A helical minibinder against a MoaD/ThiS family protein

The starting design was a 70-residue minibinder that laid two helices against its target, a MoaD/ThiS family protein from Gammaproteobacteria. All structures and changes in binding described here were computed predictions, not experimental observations.

Target sequence (possibly a single domain): MTRPEYSSDMTTQVIFSSELQRVTGVRETNVEAEDYRSLVSEITDRYKELMATDIMDMSVAINGEIITEPMLEKISPGSEVHFLYRIEGG

Starting design: MSGLSKKERARVEIRRYYERFLMAVRLLFQDALHSPNFEDPEVIQEAYNKARKFERWFLARVRRILREAA

Structure prediction before any mutation:
């Protein structure tokens, strides 16, 4: 009973960067998280070889928009989250 | 508060999305080029496919901003 009978099409798609894909073994996964903090927890719980710091070192886009402060970010159901590349110095 | 017109605010907002879009595209290709598999043509192709999807989101946002500023 981990998920109520509510919308199954309202999950968020997470697309991994090349580096993360090599650890997870998959190109993408779905999460029910509705903010970035929960998304990181859900992914690290699912993929035990990933550390939260490995994920948080990656730049991230939500629906194609780079997010500068992900830890404060909400994620609308049905979003697409792309992990890109480590942010190099500006 | 700032005295900016609706048109000027739209310009500023579009520029912010444009800059974020360019940064996202840059990072997509940096990921691909620093992949150990970068020699596989599908690696670059995948980055390009993602960039095209990001472009569609950006253009949709621009269209919305301009509509609301009209």
């Amino acid at each position: 009973m981990t998920r109520p009978e509510y919308s199954s099409d309202m999950t968020t798609q997470v697309i991994f960067s090349s580096e993360l894909q090599r650890v997870t073994g998959v190109r993408e996964t779905n999460v029910e998280a509705e903010d970035y903090r929960s998304l990181v927890s859900e992914i690290t719980d699912r993929y035990k070889e990933l550390m939260a710091t490995d994920i948080m070192d990656m730049s991230v886009a939500i629906n194609g928009e780079i997010i500068t402060e992900p830890m404060l970010e909400k994620i609308s159901p049905g979003s697409e989250v792309h992990f890109l590349y480590r942010i190099e110095g500006g | 508060m700032s005295g900016l017109s609706k048109k000027e605010r739209a310009r500023v907002e579009i520029r912010r999305y444009y800059e974020r879009f360019l940064m996202a595209v840059r990072l997509l290709f940096q990921d691909a080029l620093h992949s150990p598999n970068f020699e596989d043509p599908e690696v670059i192709q995948e980055a390009y496919n993602k960039a095209r999807k990001f472009e569609r989101w950006f253009l949709a946002r621009v269209r919305r901003i301009l509509r609301e500023a009209a």

On the binder's first helix, Y17 and R20 met target E65, while M23 and A24 covered target I66. Further along, L27, L28, Q30 and H34 lay over target L84 and Y85, and D31 hydrogen-bonded to target S18. On the second helix, F54 and W57 rested around target G64 and H82, flanked by the charged E46, K50, K53 and R61. Each candidate was made from the best design so far, called the parent sequence.

1. R20K and H34N replaced an arginine salt-bridged to target E65 and a histidine hydrogen-bonded to target Y85. Predicted binding was much weaker, and the binder could not be placed reliably. Lysine kept the charge, so arginine's shape or histidine's ring may have mattered.

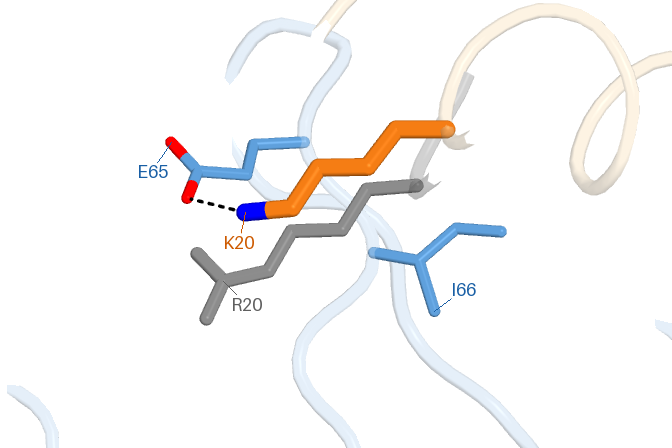
R20K near target E65 and I66, with the old side chain gray, the new one orange and target residues blue. In every panel, a dashed line is a polar contact in that particular model; the text follows the consensus of the predictions, so the two can differ.

2. R20M, A24V and H34M altered the residues facing target E65, I66 and Y85, respectively. Together they were predicted to be very harmful. No dependable pose emerged, but lost polar bonds or crowding by the branched valine could have been responsible.

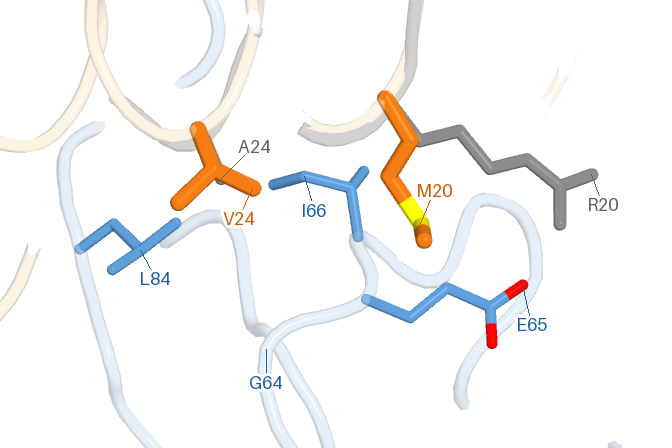
R20M and A24V overlaid on the parent's pose, with target G64, E65, I66 and L84.

3. Q30F and K50A changed a glutamine lying against target Y85 and a lysine against target H82. The pair was predicted to weaken binding. F30 still met Y85 and binder R61 gained a salt bridge to target E65, but A50 hardly reached H82, and binder W57 lost contact with it too. Uncovering that target histidine was a plausible cost.

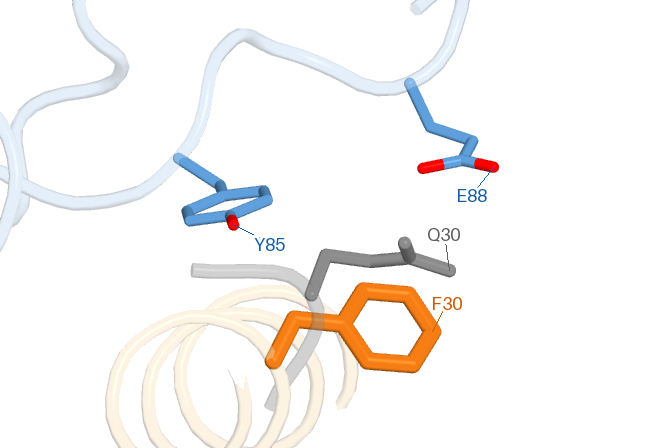
Q30F beside target Y85 and E88.

4. D31E lengthened the aspartate bonded to target S18, while E46K and K53M replaced the salt-bridge partners of target R27 and E80. Predicted binding fell sharply, leaving no trustworthy pose. Placing a positive charge near the target arginine and removing one near the glutamate probably spoiled the electrostatic match.

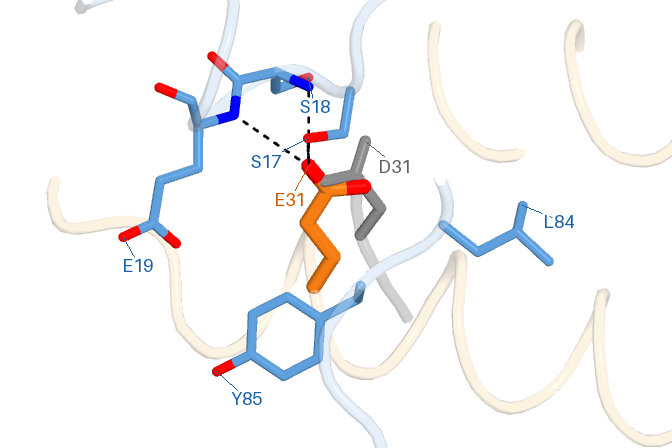
D31E among target S17, S18, E19, L84 and Y85.

5. A24V and Q30I changed the neighbors of target I66 and Y85, and W57E replaced a ring spanning target N63, G64, E80 and H82. The swaps were predicted to weaken binding greatly, and the binder's position became uncertain. Glutamate would have covered less surface than tryptophan and might have repelled target E80.

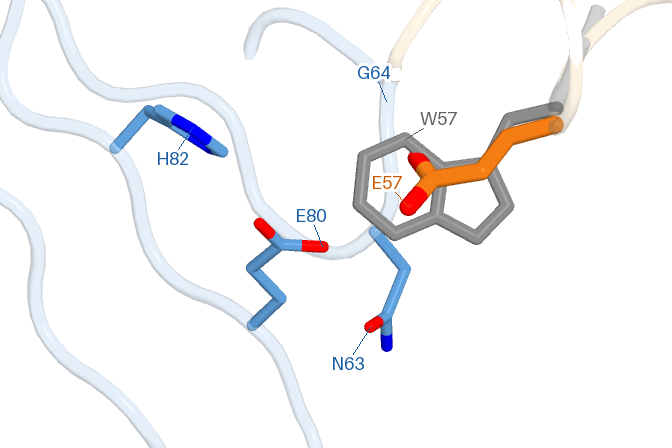
W57E with target N63, G64, E80 and H82.

6. Y17R, Y48M and K50R changed a tyrosine against target E65, another with no steady target contact, and the lysine against target H82. Predicted binding was stronger, and this became the parent sequence. R17 formed a salt bridge to target E65, while binder R20 gave up its own and gained a backbone hydrogen bond to target I66. M48 made no lasting contact, and R50 sat near the like-charged target R27. The new bonds around target E65 and I66 may have supplied the gain, although no swap was tested alone.

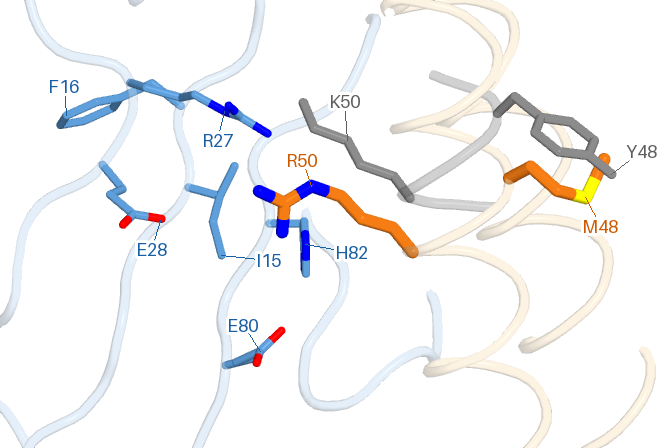
K50R and Y48M with target I15, F16, R27, E28, E80 and H82.

7. R20L, D31G and F54E removed the arginine along target E65, the aspartate bonded to target S18 and the ring over target G64 and H82. The combination was predicted to be severely harmful and gave no reliable pose. Glycine had no side chain to accept hydrogen bonds, and a carboxylate was probably a poor substitute for the ring.

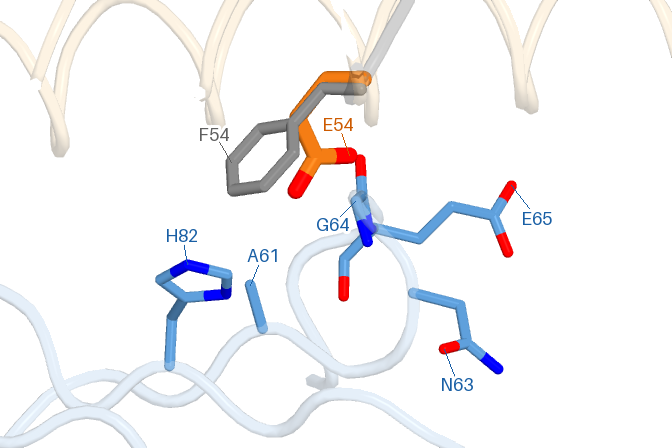
F54E overlaid on the parent's pose, with target A61, N63, G64, E65 and H82.

8. F21Y added a hydroxyl to a ring that grazed target G64, and F54T shrank the residue covering target G64 and H82. Much weaker binding was predicted. Y21 still only grazed G64, while T54 kept that contact but lost H82. Binder R50 picked up the histidine and D31 gained contacts, which apparently did not make up for the missing ring.

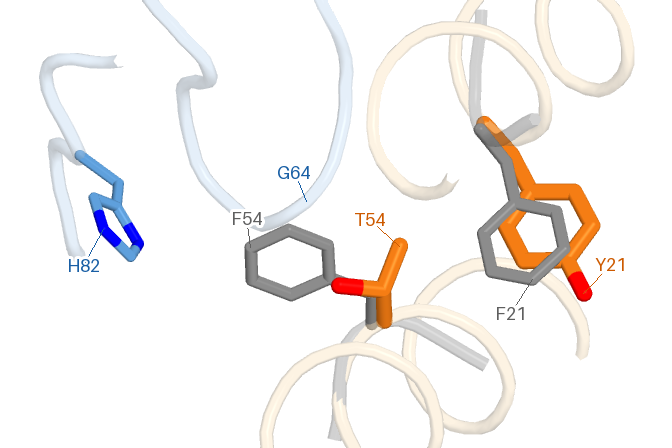
F54T and F21Y beside target G64 and H82.

9. A24M enlarged the alanine against target E65 and I66, and D31I replaced the aspartate at target S17 and S18. Predicted binding was far weaker, with no settled arrangement. Isoleucine's side chain could not hydrogen-bond to the serine, and methionine may have been too large for the alanine's place.

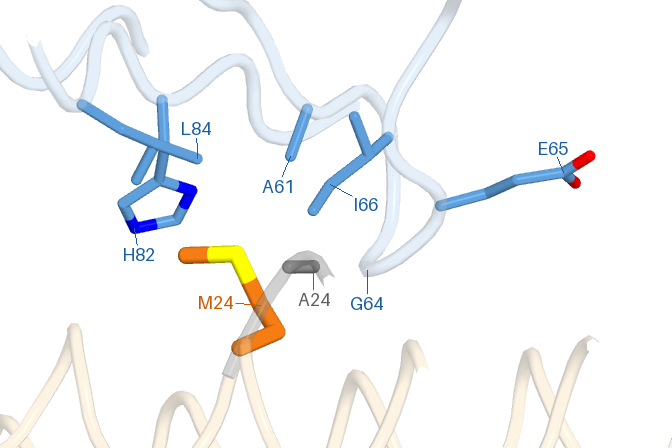
A24M among target A61, G64, E65, I66, H82 and L84.

10. R20H and L28F put rings in place of the arginine along target E65 and I66 and the leucine against target L84. They were predicted to weaken binding markedly. Without a credible pose, histidine's shorter reach and phenylalanine's bulk remained only possible explanations.

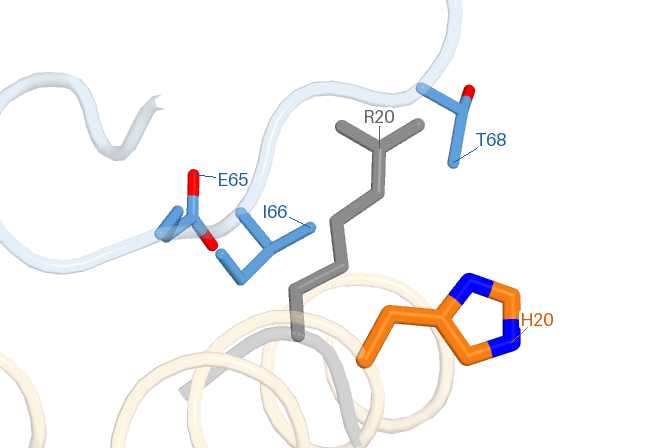
R20H overlaid on the parent's pose, with target E65, I66 and T68.

11. M23F, P36A and R50L changed the methionine on target I66, a loop proline brushing target R22 and the arginine near target R27. The set was predicted to be very harmful, and the complex was poorly defined. A rigid ring may have fitted the isoleucine less well than flexible methionine, though either other swap could have contributed.

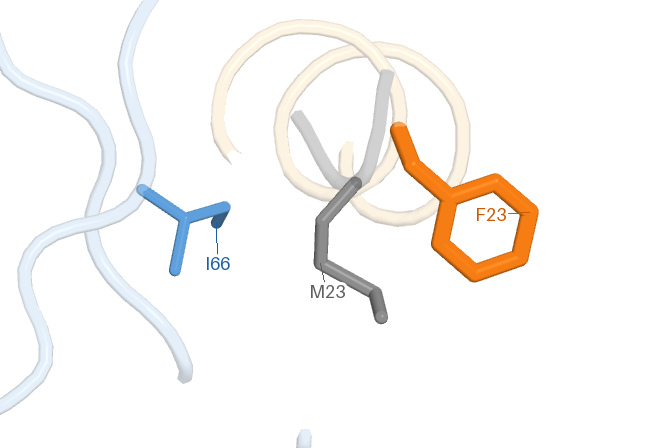
M23F overlaid on the parent's pose, beside target I66.

12. W57Y reduced the ring over target N63, G64 and E80, while R61A removed a hydrogen bond to the target N63 backbone and a salt bridge to target E65. Predicted binding dropped steeply. Y57 touched N63 and hydrogen-bonded to E80 but left G64, and A61 held no steady contact. A new salt bridge from binder R50 to target E80 seemingly could not offset these losses.

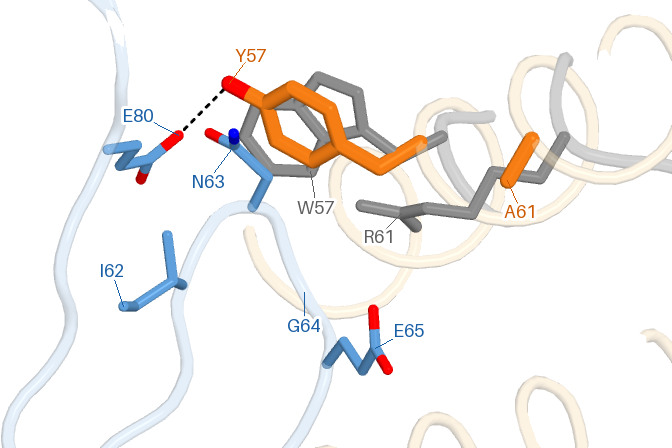
W57Y and R61A with target I62, N63, G64, E65 and E80.

13. L27Q and F54Q replaced the leucine among target I66, L84 and I87 and the ring over target G64 and H82. Binding was predicted to be much weaker, and no convincing pose was found. Polar amides probably gave up water on these surfaces with little in return.

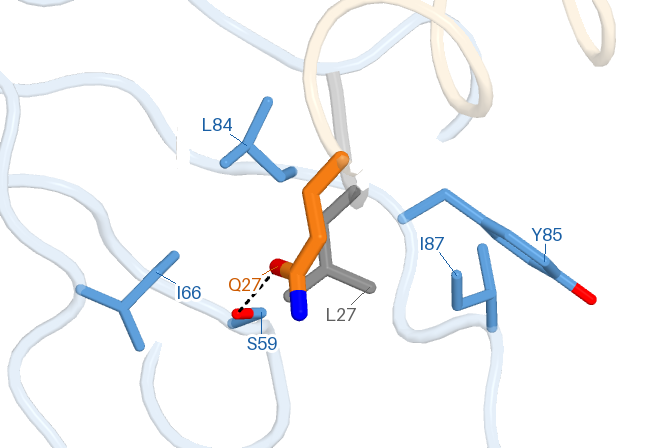
L27Q among target S59, I66, L84, Y85 and I87.

14. R50Y, F54Y and R61I changed the arginine near target R27, the ring over target G64 and H82, and the arginine bonded to target N63 and E65. Together they were predicted to be harmless, and the parent sequence was kept. Y50 lay against target I15, E80 and H82, and Y54 met target A61 and G64 while hydrogen-bonding to H82. I61 only skimmed E65, so the tyrosines' gains may have balanced the lost arginine bonds.

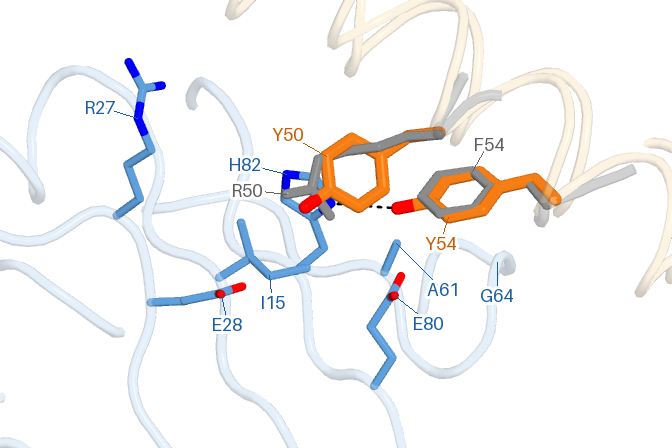
R50Y and F54Y with target I15, R27, E28, A61, G64, E80 and H82.

15. D31E and K53R preserved the charges facing target S18 and E80. Predicted binding was essentially unchanged, and neither swap was carried forward. E31 still hydrogen-bonded to S18 and also reached the backbone of target Y85, while R53 kept the salt bridge. Both sites seemed to accept a longer side chain of similar chemistry, suggesting that the loss in candidate 4 came mainly from E46K, K53M or both.

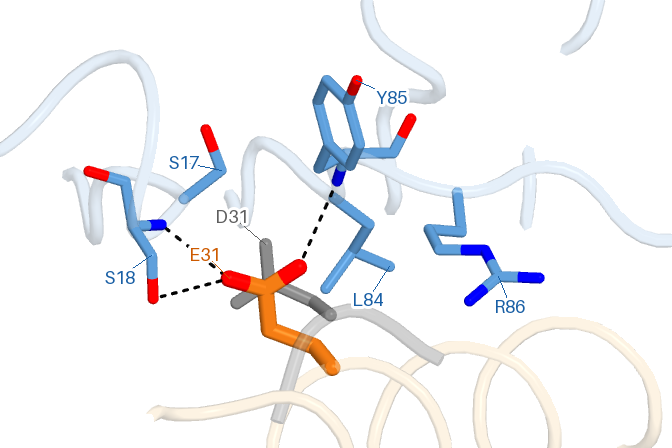
D31E among target S17, S18, L84, Y85 and R86.

16. R26E and I44F changed a residue on each helix, neither in steady contact with the target. The pair was predicted to be helpful, and this candidate became the parent sequence. Neither new residue made steady contact either, so the contacts did not explain the gain. An effect on the binder's own fold or net charge was possible.

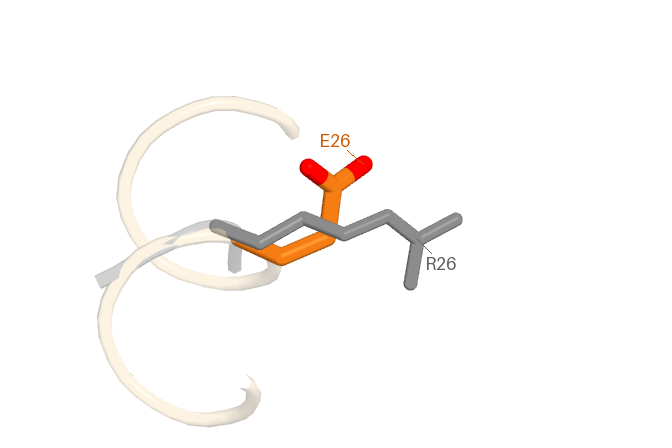
R26E, with no target residue close enough to be drawn.

17. R17H, F21Y and A24L changed the arginine salt-bridged to target E65, the ring grazing target G64 and the alanine against target E65. They were predicted to weaken binding substantially. H17 scarcely reached E65, and Y21 had no stable contact. L24 met target G64 and I66, but binder R20 and L27 both lost their hold on I66. The larger leucine may have pushed the helix away, compounding the loss of the salt bridge.

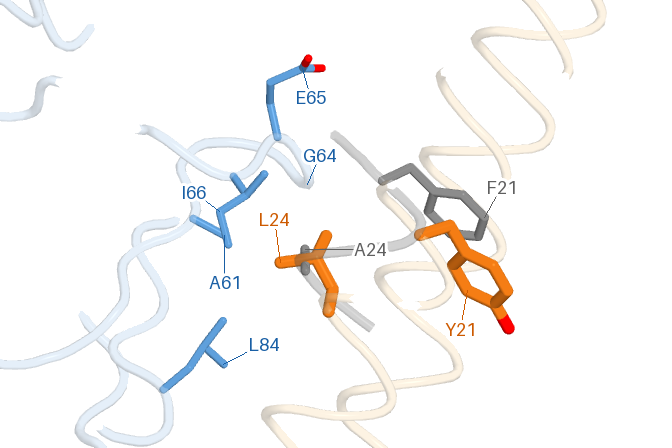
A24L and F21Y with target A61, G64, E65, I66 and L84.

18. P36E and P41E replaced a loop proline brushing target S18 and R22 and a second-helix proline without steady target contact. The swaps were predicted to be harmless but brought no clear gain, and were not kept. E36 formed a salt bridge to target R22, and binder R50 formed one to target E28. Such pairs may have added little because water competed for the charges.

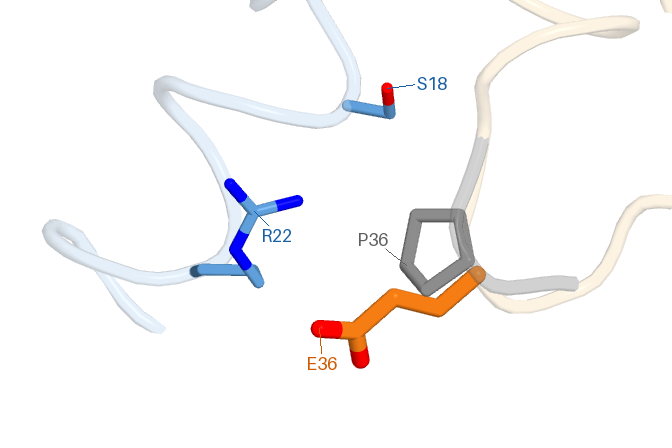
P36E beside target S18 and R22.

The best design overall was candidate 16, which carried Y17R, R26E, I44F, Y48M and K50R. Its predicted binding was far stronger than that of the starting design, and its interface was modelled with confidence. In this complex, binder R50 remained near target R27 but also formed a salt bridge to target E80 and a hydrogen bond to target H82.

Final design: MSGLSKKERARVEIRRRYERFLMAVELLFQDALHSPNFEDPEVFQEAMNRARKFERWFLARVRRILREAA

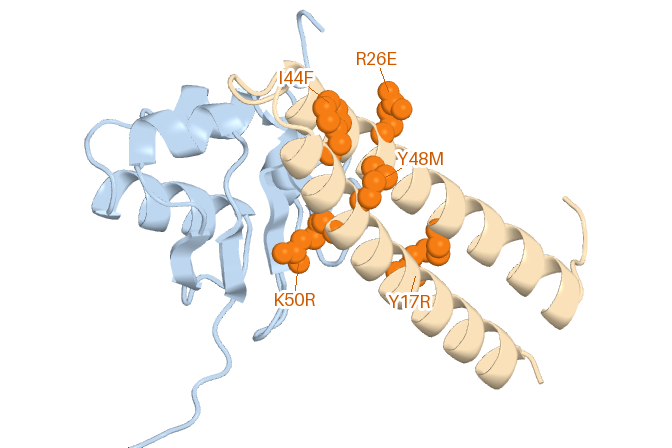
The final complex, with the target pale blue, the binder pale orange and side chains that differ from the start as orange spheres.

Because every candidate combined swaps, the preferences of single positions remained inferences. On the first helix, the predictions favored nonpolar M23, L27 and L28 over target I66 and L84, a small residue at 24, and arginines at 17 and 20 beside target E65. They also favored an acidic side chain at 31 to accept hydrogen bonds from target S18, with Q30 and H34 retained against target Y85.

On the second helix, they favored phenylalanine or tyrosine at 54 over target G64 and H82, tryptophan at 57 across target N63 and G64, and a positive charge at 53 for target E80. Arginines at 50 and 61 supplied further polar bonds, though these could be traded for tyrosine contacts. The predictions disfavored combinations that enlarged binder position 24, replaced R20, removed the acid at 31 or the ring at 54, or put glutamine at 27 or glutamate at 57.